Client: My target is a vertebrate dual specificity protein phosphatase: RMSDFMVNVLNELLVDEHGLYNLPCDHCDEVFPGILVGDAEIARSIRNLHRLGVTHVLNAAHGTTLMHVETGPAFYEGSGIVYHGIPACDLDSYDLGKFFEEGAEFIEKALSHPKAGRVLVHCREGYSRSPSLVVAFLMLRRGRDVQSALRQVRSCRAIGPNDGFLRQLLHLEYKLAEQREASA

My starting minibinder is: MSVEEKKQEEAREYFDQVSDYIAENREKLTEKEFEQLLNAMADLKSGDLDKARAAVKQFSVVKQQVKLRHQ

Co-folded model of the target and the binder:
Amino acid sequence: RMSDFMVNVLNELLVDEHGLYNLPCDHCDEVFPGILVGDAEIARSIRNLHRLGVTHVLNAAHGTTLMHVETGPAFYEGSGIVYHGIPACDLDSYDLGKFFEEGAEFIEKALSHPKAGRVLVHCREGYSRSPSLVVAFLMLRRGRDVQSALRQVRSCRAIGPNDGFLRQLLHLEYKLAEQREASA
Amino acid sequence: MSVEEKKQEEAREYFDQVSDYIAENREKLTEKEFEQLLNAMADLKSGDLDKARAAVKQFSVVKQQVKLRHQ
């Protein structure tokens, strides 16, 4: 019941001033310095990725089903782009949280790269899976609470993580708060 | 079964999901949302995988909208 209340609070951050969810206008958007969120179309355009200075790609929809993006290390071979795939499904029941640390580690490696790396974090639409991984990164590596992180990403790109992902981000916030208390 | 054939089967499964959703939730839908879901069903059985993907996204957004409005 409290979880449902907090999920509603997060959903109110995702809608526009008319209470409507919006689709993103662009194939990708820079949502935090060096971090882009985007769709399958921009992920497949190595030329545009080079123009954007992208050095790393995190595919949150790695796979061969209808709603996955079938790229991989071989697709980017020879491009100079470092690839990581996470096989997430955009379903309330999908455990994305198992990948929060893995995704955050890859994003951090990209941003810490000696040549000022930039990372594209994408799924099929850049709407639910990939924004959730970026929000988790901001919480895990940049000390943001879930509302602040979600606002940051939403201010740059229309997004709408599913309710299950929002609950998992709230759970992450609880765990991080406990860790701070235990180590204090 | 080929990867392409599996994707066509997935599109048919999404068609059924949209149909079931309408049957269960018709009274909660605006007329615009109802029309959007009917168009999504047509796209899901069109055989065009790009249209099918757009239809799945549209279905997801309509569900988000309805849930927020009726919670």
């Amino acid at each position: 019941r409290m979880s449902d209340f907090m999920v509603n609070v997060l959903n109110e951050l995702l809608v526009d001033e008319h209470g409507l969810y919006n689709l993103p206008c662009d194939h990708c958007d820079e949502v935090f310095p060096g971090i882009l969120v985007g769709d399958a179309e921009i992920a497949r355009s190595i030329r545009n990725l080079h123009r954007l200075g992208v050095t790393h790609v995190l595919n949150a929809a790695h796979g061969t089903t209808l709603m996955h993006v079938e790229t991989g290390p071989a697709f980017y071979e020879g491009s100079g782009i470092v690839y990581h795939g996470i096989p997430a499904c955009d379903l309330d029941s999908y455990d994305l949280g198992k990948f929060f640390e893995e995704g955050a580690e890859f994003i951090e490696k990209a941003l810490s790269h000696p040549k000022a790396g930039r990372v594209l974090v994408h799924c099929r639409e850049g709407y639910s899976r990939s924004p959730s991984l970026v929000v988790a990164f901001l919480m895990l590596r940049r000390g943001r609470d879930v509302q602040s992180a979600l606002r940051q990403v939403r201010s740059c790109r229309a997004i709408g993580p599913n309710d299950g992902f929002l609950r998992q981000l709230l759970h992450l916030e609880y765990k991080l708060a406990e860790q701070r208390e235990a180590s204090a | 079964m080929s990867v392409e054939e599996k994707k066509q089967e997935e599109a048919r499964e999404y068609f059924d999901q949209v149909s079931d959703y309408i049957a269960e939730n018709r009274e909660k839908l605006t007329e615009k949302e109802f029309e959007q879901l009917l168009n999504a069903m047509a796209d899901l059985k069109s055989g065009d995988l790009d249209k099918a993907r757009a239809a799945v996204k549209q279905f997801s957004v309509v569900k988000q909208q309805v849930k927020l409005r009726h919670q």

Where does it sit?

Consultant: Its first helix lies against the target's Thr65–Met67 loop, while its third runs past that loop toward target Tyr21, Leu23 and Tyr127. All structures and binding effects here are computed, not measured. The starting design is our initial reference.

Client: Take binder valine 3 to tyrosine with leucine 49 to phenylalanine. Val3 grazes target Thr64 and Glu70; Leu49 rests on Leu66. Is this likely to hurt?

Consultant: Yes, the prediction is far worse, with no reliable pose. Either ring might crowd the loop.

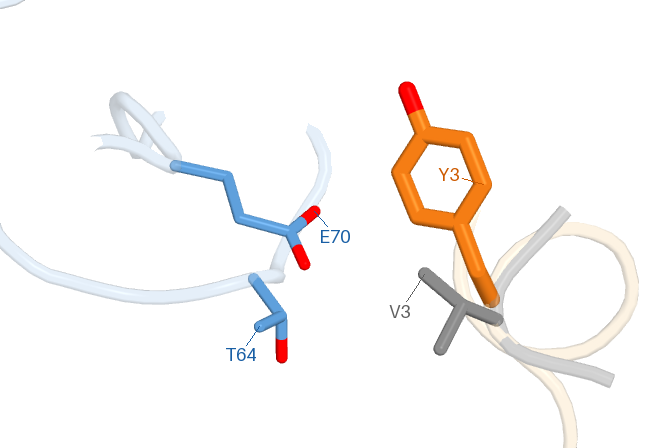
Valine 3 to tyrosine near target Thr64 and Glu70, with old side chains gray, new ones orange and target residues blue. Dashes in these pictures mark polar contacts in a single prediction; the text follows the consensus of the predictions, so the two can differ.

Client: With arginine 53 to lysine and glutamine 64 to glutamate, is binding more or less avid? Arg53 hydrogen-bonds to target Leu66's backbone and touches Met67 and Arg124. Gln64 touches Tyr21 and hydrogen-bonds to Tyr127 and Gly160's backbone.

Consultant: Much less avid, by prediction, and its placement is uncertain. Lysine offers fewer hydrogen-bonding directions, and glutamate cannot donate to a backbone carbonyl; either could matter.

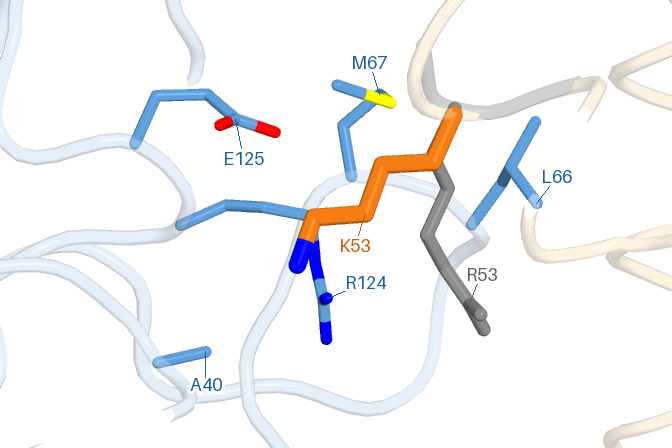
Arginine 53 to lysine near target Leu66, Met67 and Arg124.

Client: Is binding better after lysine 7 to phenylalanine and lysine 57 to arginine? Lys7 lies against target Thr65 and Leu66; Lys57 touches Leu23 and forms a salt bridge with Glu125.

Consultant: No, it is predicted to be far worse, without a dependable pose. Arginine keeps the charge, but either larger group may fit poorly.

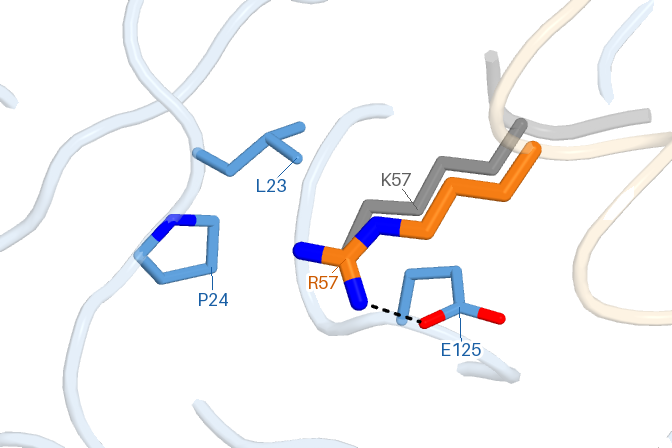
Lysine 57 to arginine near target Leu23, Pro24 and Glu125.

Client: Would glutamate 10 to aspartate with glutamine 65 to methionine be a step backward? Glu10 touches target Thr65 and hydrogen-bonds to Leu66's backbone. Gln65 touches Leu20 and hydrogen-bonds to the Gly19 and Tyr21 backbones.

Consultant: Yes, a large predicted one, with no settled pose. Aspartate may fall short, and methionine cannot replace the amide's hydrogen bonds.

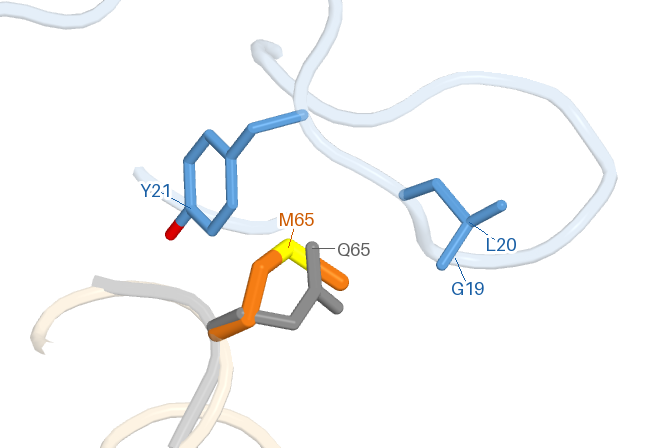
Glutamine 65 to methionine near target Gly19, Leu20 and Tyr21.

Client: How does glutamate 10 to arginine alone, at that Leu66 contact, affect the favourability of binding?

Consultant: Computed favourability drops steeply, and no convincing pose emerges. Glutamate probably accepts a hydrogen bond from the target's backbone NH, which arginine cannot do.

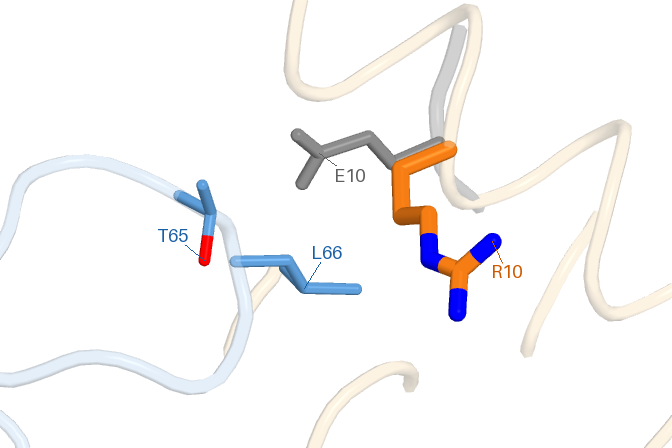
Glutamate 10 to arginine near target Thr65 and Leu66.

Client: Are leucine 49 to lysine and serine 60 to proline likely to hurt? Leu49 meets target Leu66, and Ser60 brushes Asp90.

Consultant: Yes, severely, the prediction says, leaving the pose unresolved. Lysine brings charge to a greasy contact, and proline may kink the third helix.

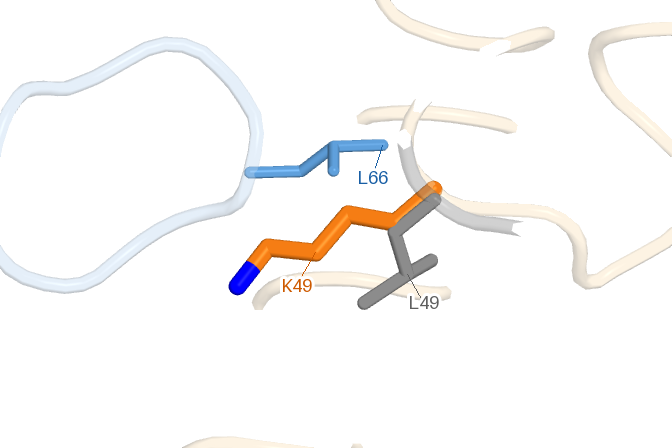
Leucine 49 to lysine near target Leu66.

Client: More or less avid with valine 3 to lysine and alanine 11 to tryptophan? The original residues just reach target Thr64 and Glu70, and Leu66, respectively.

Consultant: Much less avid in the model, with no trustworthy placement. Tryptophan may be too bulky there, though the lysine could contribute.

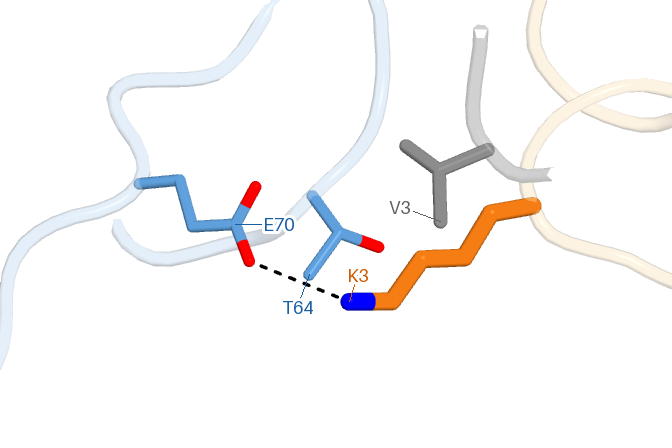
Valine 3 to lysine near target Thr64 and Glu70.

Client: Is binding better after lysine 7 to methionine alone, against target Thr65 and Leu66?

Consultant: No, predicted binding is far worse and the pose unclear. Methionine is similarly long and flexible, so the missing polar tip may matter.

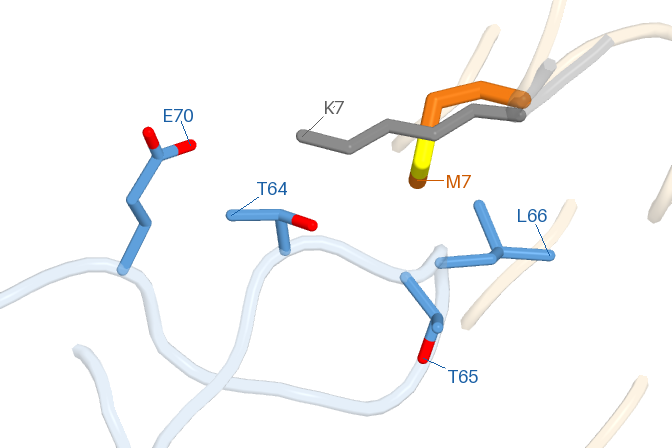
Lysine 7 to methionine near target Thr64, Thr65 and Leu66.

Client: Would lysine 7 to arginine, at that same contact, with leucine 68 to valine be a step backward? Leu68 leans on target Tyr21.

Consultant: Yes, modelled binding worsens greatly, with no firm pose. Arginine's broad tip may not fit, or valine may not reach Tyr21.

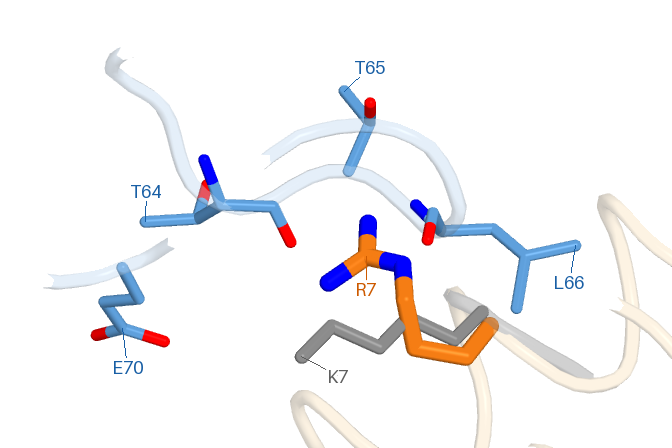
Lysine 7 to arginine near target Thr64, Thr65 and Leu66.

Client: How is favourability affected by glutamate 10 to lysine with leucine 49 to isoleucine? Both original residues touch target Leu66.

Consultant: It is predicted to fall sharply, with no credible placement. Lysine, like arginine, cannot accept the backbone hydrogen bond; isoleucine's share is unknown.

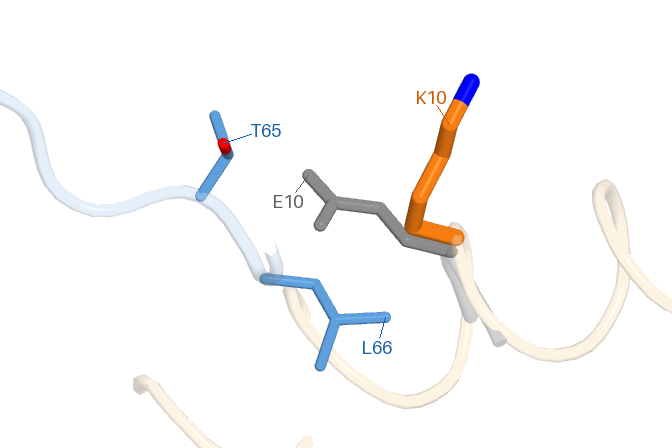
Glutamate 10 to lysine near target Thr65 and Leu66.

Client: Are tyrosine 14 to serine and valine 61 to tyrosine likely to hurt? Tyr14 covers target Leu66 and Met67; Val61 touches Tyr127.

Consultant: Yes, they likely do, and the binder shifts pose. Ser14 makes no lasting contact, while Tyr61 meets target Asn11, Glu12, Val15 and Tyr21. That patch apparently fails to compensate for the original packing.

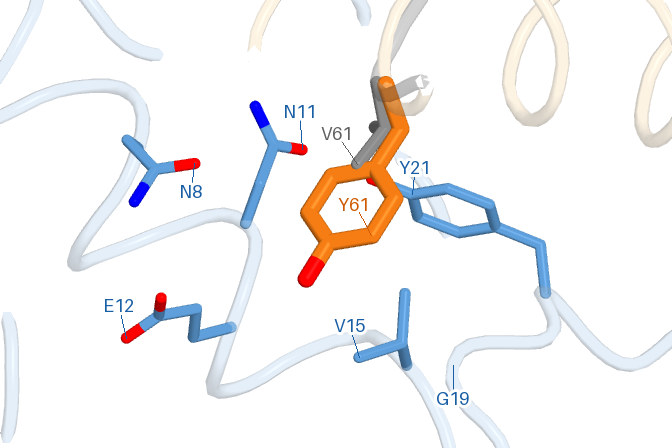
Valine 61 to tyrosine near target Asn11, Glu12, Val15 and Tyr21.

Client: More or less avid with lysine 7 to glutamine, again at target Thr65 and Leu66?

Consultant: More avid, by prediction, so this candidate becomes the reference. Gln7 keeps that packing and hydrogen-bonds to the target's Thr64 and Thr65 backbones. Binder Val3 settles against Thr64, although Tyr14 loses Met67. Since methionine fails here, the amide's bonding probably matters more than removing the charge.

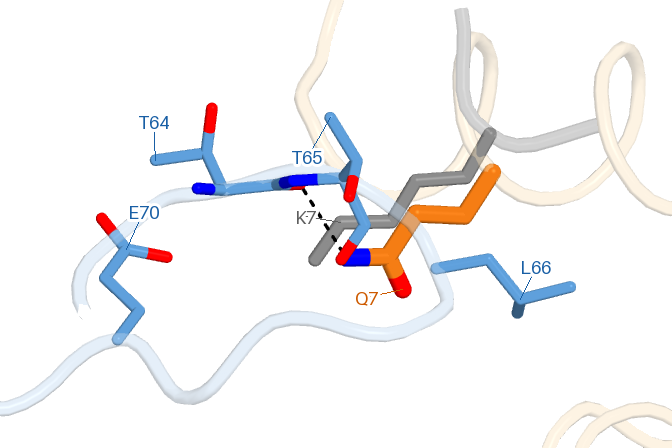
Lysine 7 to glutamine near target Thr64, Thr65 and Leu66.

Client: Is binding better after valine 56 to tyrosine? Val56 sits against target Met67.

Consultant: No, the computed result is far worse, lacking a reliable pose. The space probably cannot hold a ring.

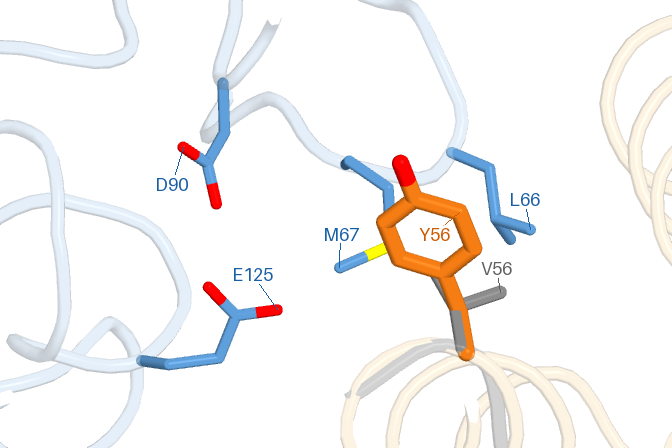
Valine 56 to tyrosine near target Leu66, Met67 and Glu125.

Client: Would glutamate 10 to aspartate with valine 56 to serine be a step backward? These sit at target Leu66 and Met67, respectively.

Consultant: Yes, a big one in the model, with placement uncertain. Aspartate shortens the reach and serine gives up hydrophobic surface, but neither is tested alone.

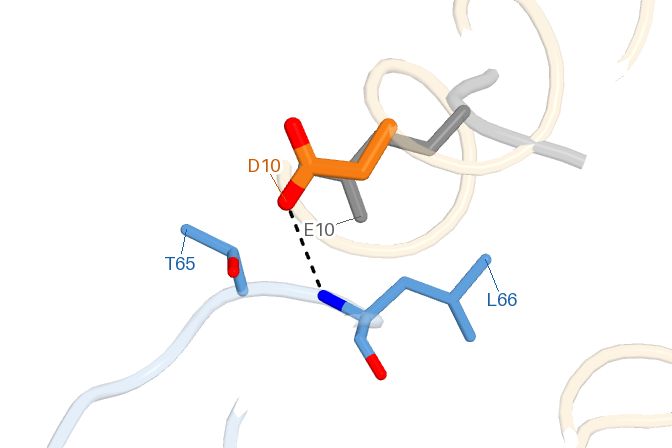
Glutamate 10 to aspartate near target Thr65 and Leu66.

Client: How do serine 60 to tyrosine and glutamine 64 to serine affect favourability? Ser60 skims target Asp90; Gln64 engages Tyr21, Tyr127 and Gly160.

Consultant: Predicted favourability plunges, and no pose is convincing. Serine is probably too short for glutamine's hydrogen bonds, and tyrosine may crowd the interface.

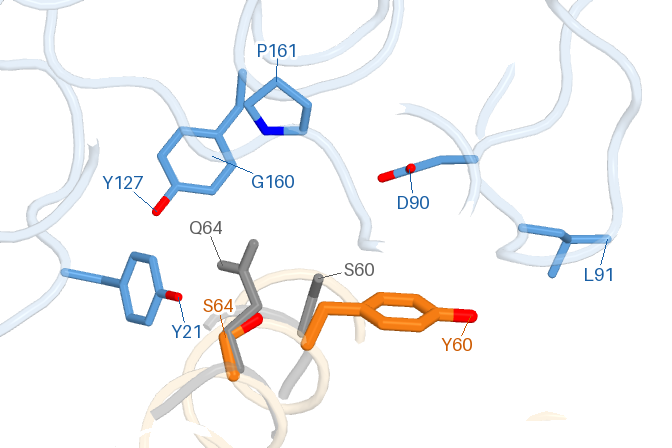
Glutamine 64 to serine and serine 60 to tyrosine near target Tyr21, Asp90, Tyr127 and Gly160.

Client: Are valine 3 to isoleucine and glutamine 58 to methionine likely to hurt? Val3 now touches target Thr64; Gln58 has no consistent partner.

Consultant: No, they should help, and both enter the reference. Ile3 stays on Thr64, Met58 grazes target Leu23, and binder Lys67 approaches the like-charged target Arg167. Extra hydrophobic surface may contribute, but these contacts don't clearly explain the gain.

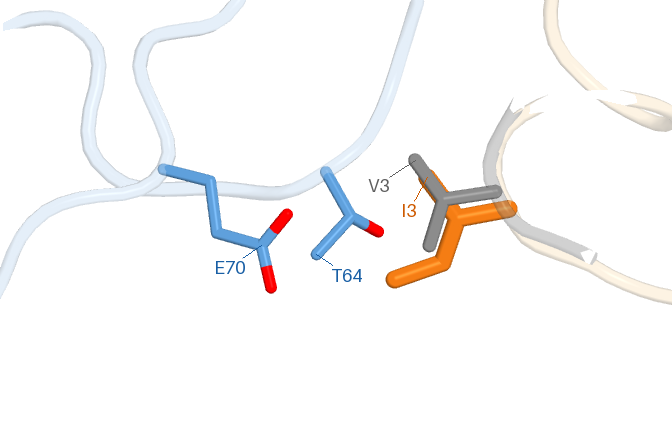
Valine 3 to isoleucine near target Thr64 and Glu70.

Client: More or less avid with lysine 57 to phenylalanine and leucine 68 to phenylalanine? Lys57 now touches target Leu23, Glu125 and Tyr127, with a salt bridge to Asp90. Leu68 touches Tyr21.

Consultant: More avid, the model predicts, making this the reference. Phe57 keeps the packing without the salt bridge, and Phe68 spreads over target Asn11, Glu12, Val15, Gly19 and Tyr21. Binder Gln64 gains a hydrogen bond to target Pro161's backbone. Binder Arg53 loses its hydrogen bond to Leu66, and both it and Val56 leave Met67. Broader packing plausibly outweighs those losses, though neither ring can be credited separately.

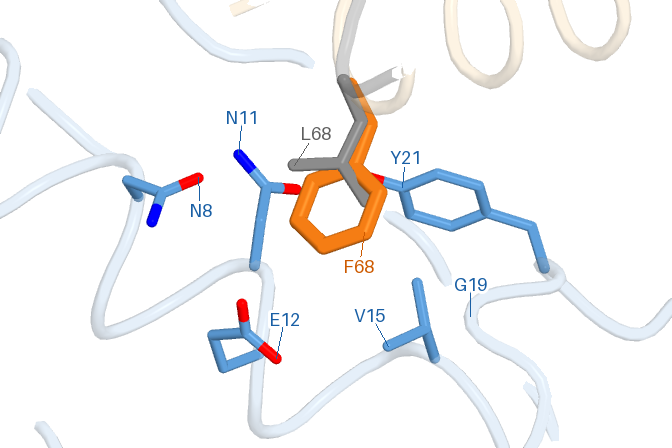
Leucine 68 to phenylalanine near target Asn11, Glu12, Val15 and Tyr21.

Client: Which design is best overall?

Consultant: That candidate, carrying Ile3, Gln7, Phe57, Met58 and Phe68. It has a confidently modelled interface and is predicted to bind far better than the start: MSIEEKQQEEAREYFDQVSDYIAENREKLTEKEFEQLLNAMADLKSGDLDKARAAVFMFSVVKQQVKFRHQ

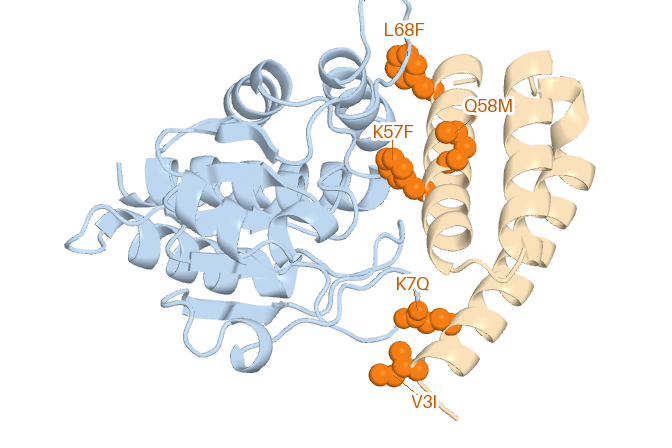
The final complex, with the target pale blue, the binder pale orange and mutated side chains as orange spheres.

Client: What does this target want from a binder?

Consultant: The predictions favor hydrogen bonds to its exposed loop backbones, surrounded by well-fitted packing. At the target's Thr64–Leu66 stretch, that means binder Gln7 and Glu10, flanked by Ile3 and Tyr14, with Arg53 also against Leu66. Along the third helix, the amides of Gln64 and Gln65 bond to the target's Gly160–Pro161 and Gly19–Tyr21 backbones. Hydrophobic Phe57 and Val61 cover target Leu23 and Tyr127, Phe68 fills the patch beside Tyr21, and Lys67 pairs with target Asp163.

Single mutations argue against methionine at binder position 7, arginine at 10 and tyrosine at 56. Paired mutations suggest, less firmly, avoiding a shorter side chain at 10, replacements for Gln64 or Gln65, bulk at 11, and proline within the third helix.